The binder covers a surface of adenosylcobinamide kinase from Roseburia that has two parts: an exposed loop with a helix beside it, and a pair of strands joined by a short turn. The starting design is a 75-residue minibinder that lays two helices across both. All structures and binding outcomes described here come from calculation, and none has been measured.

Target sequence: MEGRLELVIGGRAQGKSAYVKKKYPNAVCLDEKDLTEDGRLPVGDQTQDIILWDHFHLCVRNWQQAGMTMDEMQDRIEAICRACRHLVIISDEVGNGIVPLQKGDRVYRDLVGNLLIGIASKAERVDRIICQIPQQIK

Starting binder sequence: MNSEELKQYFFEVYAEFQEYMERMEELQEEALDNGDEELYQELYGEMEEEEARKDAELYEIYMMIMAAEEAEAAQ

The predicted pose of the binder on its target:
């Protein structure tokens, strides 16, 4: 049985988490503060729950700071997707148009963007939240 | 306009803004690649001004959507 994957994106403070929590009020919410020391999300083997993976972009920042390659990050994401019957990934779209002056911030922006493209290609549904208003883009 | 028509308008305004920002991002990336700090800062200022205008415009439409939804829920 294939698991369900949804992606919810938008700018900072656009109401992404509130939207998803209202849609799935009994979901288990995990975020970057739940990452283990080796950068794993503790989803366990109980895949019957709807899992909300909030602050995906901050998990990526932590992984980058820990020296993970993009391939390693993709493997981690894939493993989590396989462990969940229903996963909703919630992320800022890092880089809200103005180009960061610092190169390191641009590298981070591009990293998150590339990972989100990969997630969106696998997701059955993608929503963008703008001022608390959802727009289905897939 | 009903709430659905207002939401469509809202997303059209947002899409036009995103197209503008994408073009400006390309110009800023080029300015940085060329070491043209003066152009980078000029573009930065223009983008900040447009963000402020668009944020206000989108918020105004958002308020119209909320009012329309409230009126429709009261029918």
């Amino acid at each position: 049985m294939e698991g369900r994957l949804e992606l919810v994106i938008g700018g900072r403070a656009q109401g992404k988490s509130a939207y998803v929590k209202k849609k799935y009020p009994n979901a288990v919410c995990l975020d970057e503060k739940d990452l283990t020391e080796d950068g794993r999300l503790p989803v366990g083997d109980q895949t019957q729950d709807i899992i909300l993976w909030d602050h995906f972009h901050l998990c990526v920042r932590n992984w980058q700071q820990a020296g993970m390659t993009m391939d390693e990050m993709q493997d981690r994401i894939e493993a989590i997707c396989r462990a969940c019957r229903h996963l909703v990934i919630i992320s800022d779209e890092v880089g809200n148009g103005i180009v960061p002056l610092q190169k390191g911030d641009r590298v981070y922006r591009d990293l998150v963007g590339n990972l989100l493209i990969g997630i969106a290609s696998k997701a059955e549904r993608v929503d963008r939240i703008i001022c608390q208003i959802p727009q289905q883009i897939k | 306009m009903n709430s659905e028509e207002l939401k469509q308008y809202f997303f059209e305004v947002y899409a036009e803004f995103q197209e503008y920002m994408e073009r400006m991002e390309e110009l800023q990336e080029e300015a940085l690649d060329n070491g043209d700090e003066e152009l980078y800062q000029e573009l930065y200022g223009e983008m900040e001004e447009e963000e402020a205008r668009k944020d206000a415009e989108l918020y105004e439409i958002y308020m119209m959507i909320m009012a329309a939804e409230e009126a429709e829920a009261a029918q």

On the target, the loop includes N96, G97, I98, V99, P100 and L101, and the neighboring helix carries R106 and R109. The strands present R128, I130, I133, P134 and Q135, with C131 and Q132 in the turn. Each design below is made from the baseline, meaning the best design so far, and compared with it. Replacements always refer to binder residues.

The first design carries M47P, in the binder's second helix, where the methionine rests against target I98. Predicted binding is weaker, and the starting design remains the baseline. The calculation finds no reliable arrangement of the complex. Proline lacks the backbone NH that a helix needs for hydrogen bonding, so it probably distorts this stretch.

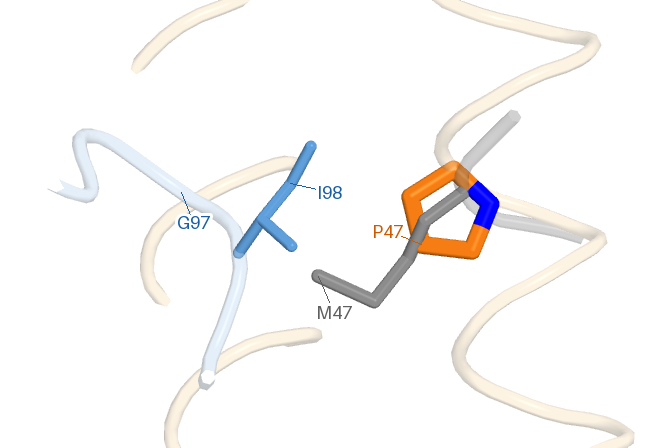
M47P near target G97 and I98, with the old side chain in gray, the new one in orange and target residues in blue. Here and below, any dashes link polar atoms that lie close in one sampled model; only those that persist from model to model count as bonds in the text.

The next design combines L32I and Y44A. L32, in the first helix, touches target R106, while Y44, in the second, touches target I98. The pair is predicted to bind better and becomes the baseline. I32 keeps R106 and adds V99, A44 still meets I98, and binder E48 now reaches I98 too. Binder E25 loses its packing against G97, and binder Y40 its hydrogen bond to the L101 backbone. The helices may fit more closely around the nonpolar loop, but neither replacement can be credited separately.

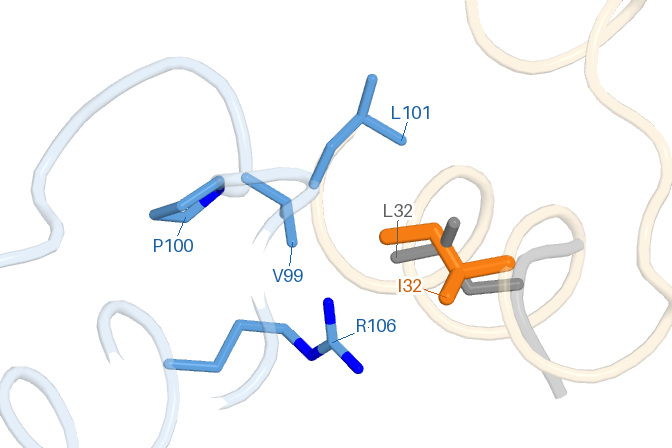
L32I beside target V99, P100, L101 and R106.

F11Y adds a hydroxyl to a first-helix ring that lies against target I130, I133 and Q135. The calculation disfavors it. The tyrosine keeps all three contacts and even forms a hydrogen bond to the Q135 backbone, so the contacts do not explain the result. One possibility is that the new bond fails to repay the cost of taking the hydroxyl out of water.

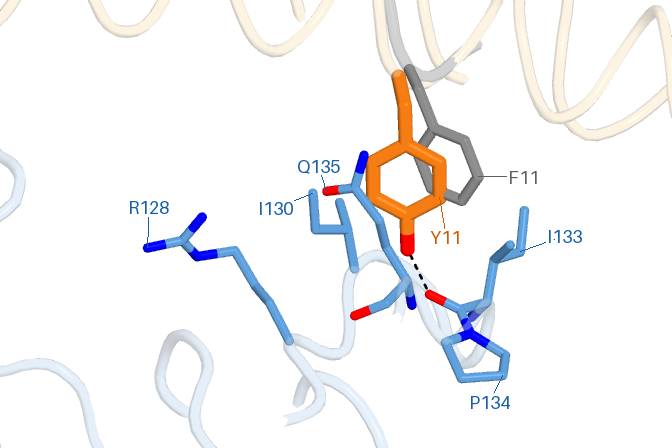
F11Y among target R128, I130, I133, P134 and Q135.

E25I and Y40W come together, one on each helix. E25 touches target V99 and hydrogen bonds to the G97 backbone, and Y40 touches target L101 and hydrogen bonds to the V99 backbone. Predicted binding is much stronger, and both replacements enter the baseline. I25 gives up the hydrogen bond but sits against N96, G97 and V99. W40 keeps the tyrosine's interactions and adds I98. Elsewhere, binder E37 gains L101 and binder Y62 gains Q132. The pair probably buries more of the loop's nonpolar surface, though the share due to each is unknown.

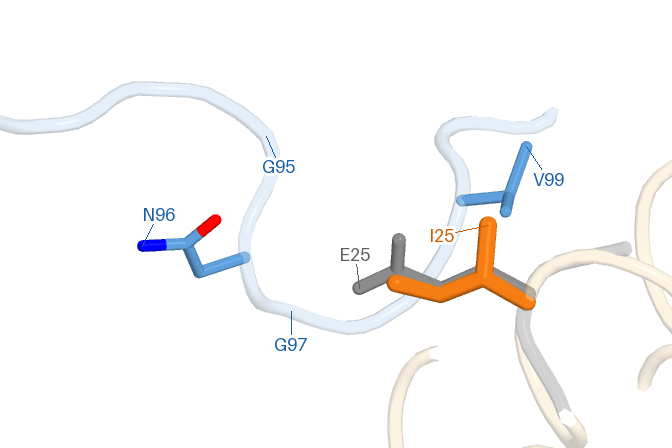
E25I beside target G95, N96, G97 and V99.

R23Y and E26G replace two first-helix residues that have no lasting contact with the target. Predicted binding is essentially unchanged, and the baseline stays. Neither new residue engages the target, which likely explains the tolerance, even though glycine tends to loosen a helix.

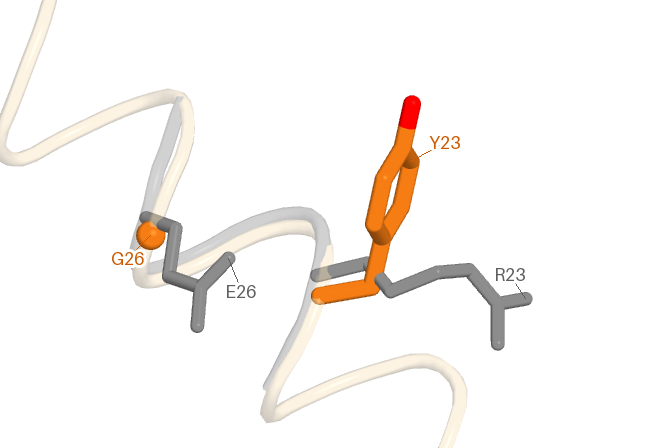
R23Y and E26G, with no target residue close enough to be drawn.

E51P and Y62I both fall in the second helix. E51 only grazes target G97, whereas Y62 lies across target C131, Q132 and I133 and hydrogen bonds to Q132. This design is predicted to bind much worse, and its position on the target is uncertain. The proline could disrupt the helix, and isoleucine has neither the reach nor the hydroxyl of tyrosine. Either could account for the loss.

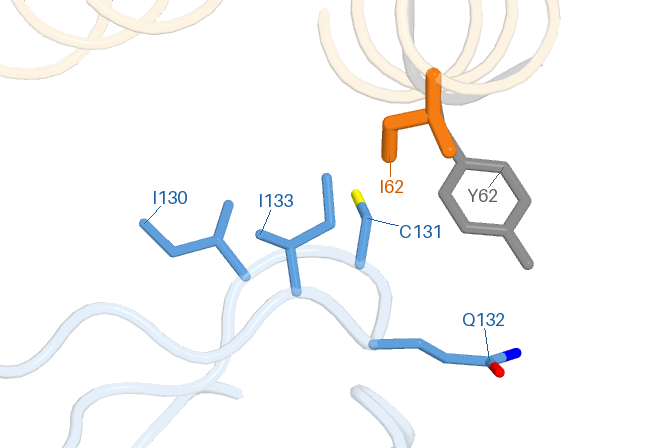
Y62I beside target I130, C131, Q132 and I133.

Q28W and E29Y change adjacent residues of the first helix. Both originals touch target V99; Q28 also hydrogen bonds to its backbone, and E29 forms a salt bridge with target R109. The calculation strongly disfavors the pair and yields no dependable placement of the binder. Two large rings may crowd the loop while removing the polar interactions that help align the helix.

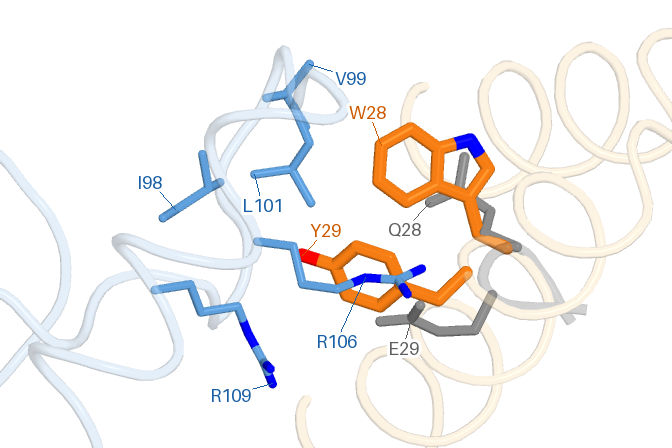
Q28W and E29Y near target I98, V99, L101, R106 and R109.

M21K and E51L act on opposite helices near target G97, which M21 touches and E51 just brushes. The design is predicted to bind about as well as the baseline and is not carried forward. K21 still meets G97, L51 reaches N96 and I98, and binder Q28 and I32 gain loop contacts. However, binder I25 loses N96, and binder W40 and A44 lose I98. The gains and losses appear to cancel.

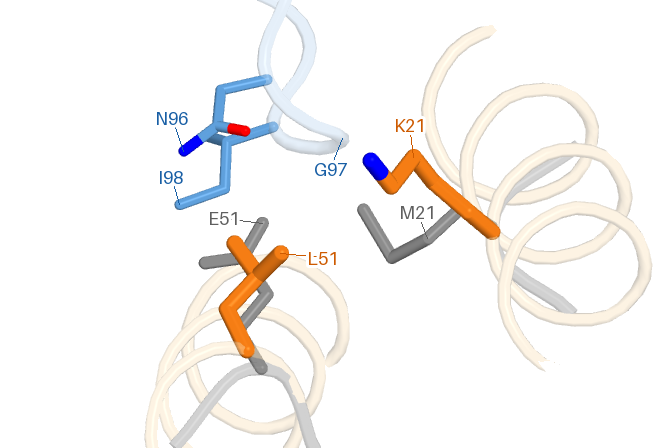
M21K and E51L around target N96, G97 and I98.

E29D and E37D each shorten an acidic side chain by one carbon. E29 touches target V99 and pairs with R109, while E37, in the second helix, rests against target L101. Predicted binding is weaker. D29 retains both interactions, but D37 no longer holds L101, and binder Y62 loses its packing against Q132. The shorter reach at 37 is a plausible cause, although a poorer fit at 29 cannot be excluded.

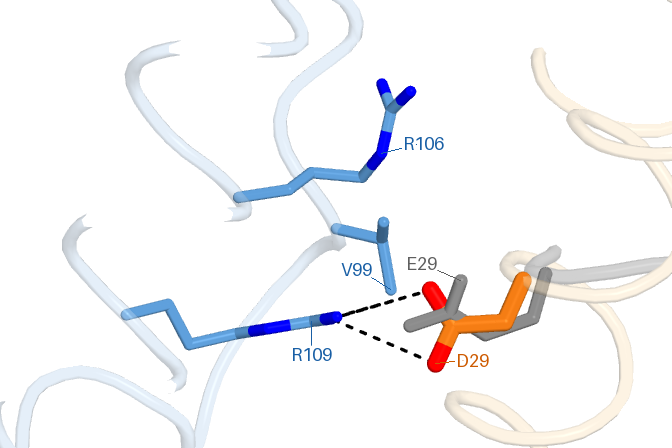
E29D beside target V99, R106 and R109.

Y14D puts a small acid in place of a first-helix ring that lies against target R128 and I130. The calculation neither favors nor disfavors it, so the baseline keeps tyrosine. D14 still touches I130 and forms a salt bridge with R128. That charge pairing probably makes up for the lost ring surface.

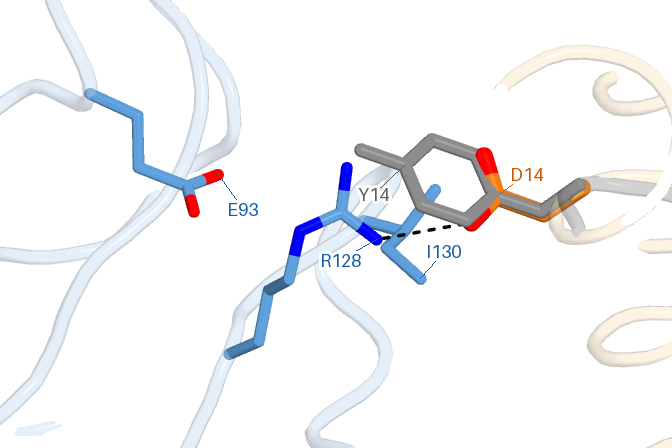
Y14D near target E93, R128 and I130.

F10L replaces a first-helix phenylalanine that touches target I130, C131 and I133. It is predicted to bind better and becomes the new baseline. L10 keeps both isoleucines and gives up C131, while binder K7 now settles against I133. The smaller nonpolar side chain may let this end of the helix sit more comfortably on the strands.

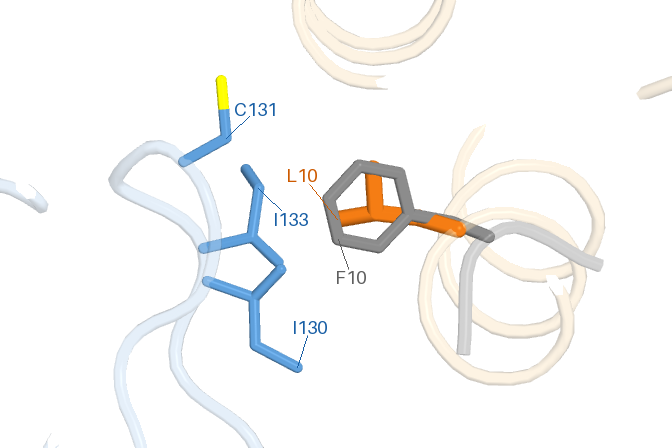
F10L beside target I130, C131 and I133.

F11L is paired with E37K. In the current baseline, F11 spans target I130, I133, P134 and Q135, and E37 touches target L101. The design is disfavored by the calculation. L11 retains only Q135, and K37 makes no consistent contact. Leucine seems too small to cover this patch, but the loss at L101 may also contribute.

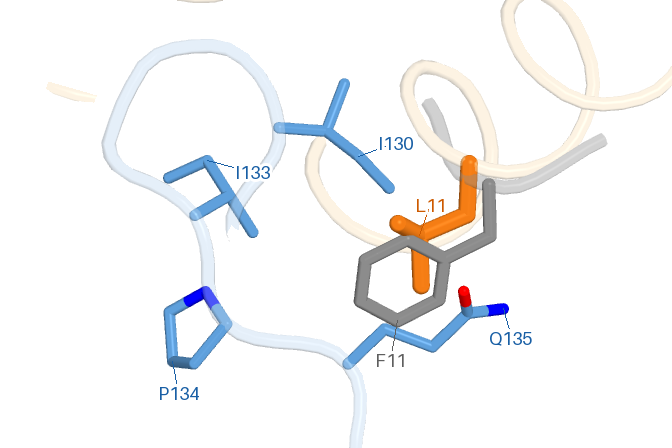
F11L near target I130, I133, P134 and Q135.

F11D and I25M change that same ring on the strands and the isoleucine lying against target N96, G97 and V99. Together they are predicted to bind worse. D11 touches and hydrogen bonds to Q135 but leaves the ring's three nonpolar partners, and M25 loses N96. Binder L58 picks up I130, evidently without compensating. Reduced packing at either site could be responsible.

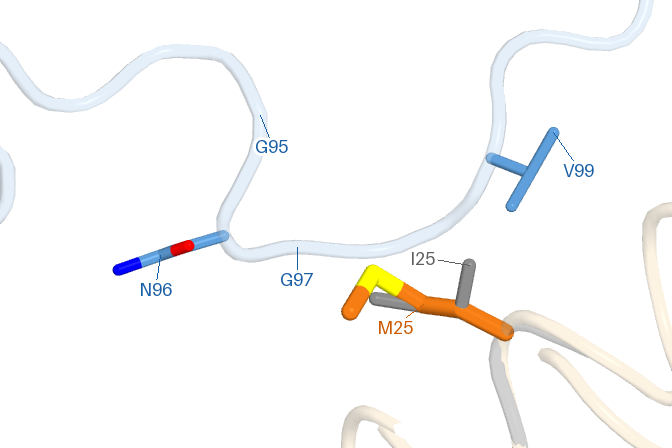
I25M beside target G95, N96, G97 and V99.

F11Y returns, now with M47K, so the design alters both the ring on the target strands and the methionine against target I98. Predicted binding is weaker. Y11 hydrogen bonds to the P134 backbone and touches P134 and Q135, but loses both isoleucines. K47 trades I98 for a hydrogen bond to the G97 backbone. Binder I32 and L58 gain contacts, while binder M21 and I25 lose some on the loop. The new hydrogen bonds seem a poor exchange for nonpolar packing.

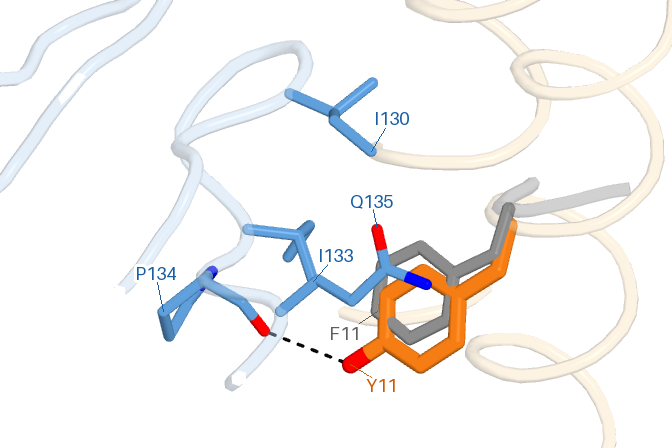
F11Y beside target I130, I133, P134 and Q135.

L10F and Q18K both lie in the first helix, where L10 touches target I130 and I133 and Q18 only skims target N96. The design is predicted to bind worse. F10 regains C131 while binder K7 loses I133, reversing the changes seen with F10L. K18 also brings a positive charge close to target R128. The returning ring probably costs something, and repulsion may add to it.

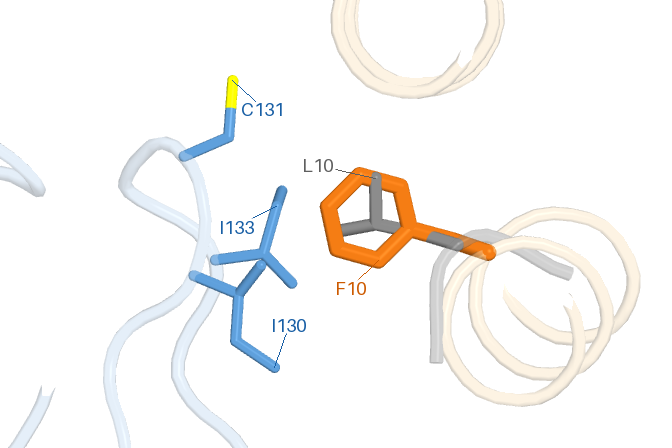
L10F near target I130, C131 and I133.

L10Y and M47T replace the leucine against target I130 and I133 and the methionine against target I98. Predicted binding is far weaker, with no trustworthy model of the complex. Tyrosine may be too bulky and polar for the site at 10, and threonine is short and a poor helix former. Their effects cannot be separated.

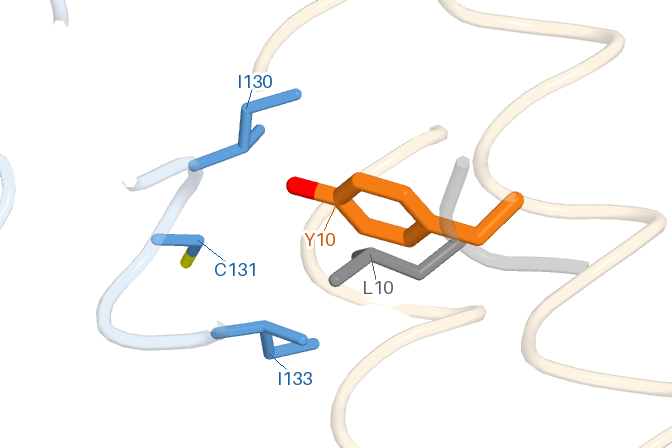
L10Y near target I130, C131 and I133.

Q18Y and Q28W place rings at two first-helix glutamines: Q18, at the fringe of target N96, and Q28, which touches target V99 and hydrogen bonds to its backbone. The pair is predicted to bind much worse. The binder shifts, with W28 against P100 and R106, and Y18 only grazing E93, N96 and R128. Binder I25 loses all three loop contacts, and binder E29 ends up near the like-charged target D110. New contacts at R106 and K103 apparently do not compensate. Tryptophan may be too large for the glutamine's place, though it never appears alone.

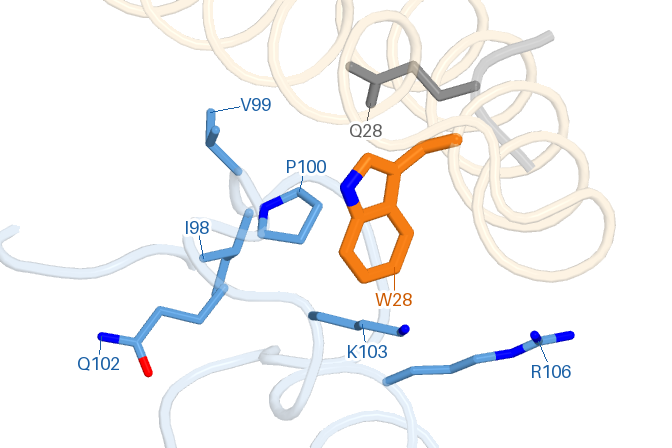
Q28W among target I98, V99, P100, Q102, K103 and R106.

Q28M and I32K replace the glutamine bonded to the target V99 backbone and the isoleucine touching target V99 and R106. The calculation strongly disfavors this design and cannot place it with confidence. Methionine cannot reproduce the glutamine's hydrogen bond, and lysine would put a positive charge beside R106. Both may contribute.

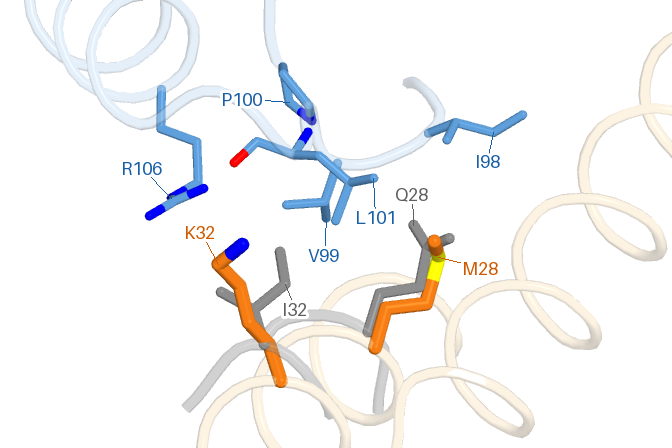
Q28M and I32K, laid onto the earlier design's pose, near target I98, V99, P100, L101 and R106.

The best design overall is the baseline established by F10L, which also carries E25I, L32I, Y40W and Y44A. It is predicted to bind much better than the starting design, and its interface is modelled with confidence.

Final binder sequence: MNSEELKQYLFEVYAEFQEYMERMIELQEEAIDNGDEELWQELAGEMEEEEARKDAELYEIYMMIMAAEEAEAAQ

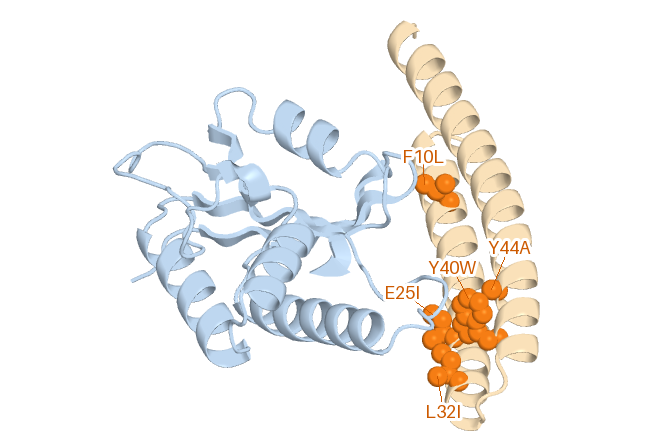
The whole final complex, with the target in pale blue, the binder in pale orange and side chains that differ from the start as orange spheres.

The predictions favor a binder that covers both nonpolar patches of this target with well-fitted side chains. Around target I98, V99 and L101, that means isoleucine at binder positions 25 and 32, tryptophan at 40 and alanine at 44, all introduced in pairs, together with the original M47. Polar support comes from binder Q28 bonding to the V99 backbone and an acid at 29 facing target R109, while glutamate at 37 reaches L101. Every design replacing Q28 is strongly disfavored, although each carries a second replacement.

Over target I130 and I133, the predictions favor leucine at binder position 10 and phenylalanine at 11, and the best design keeps Y62 across the turn. Position 14 accepts either tyrosine or aspartate beside target R128, and positions 23 and 26 appear tolerant. The calculations argue against proline within the second helix, large rings at 28, positive charges near target R106 or R128, and giving up nonpolar packing for an extra hydrogen bond.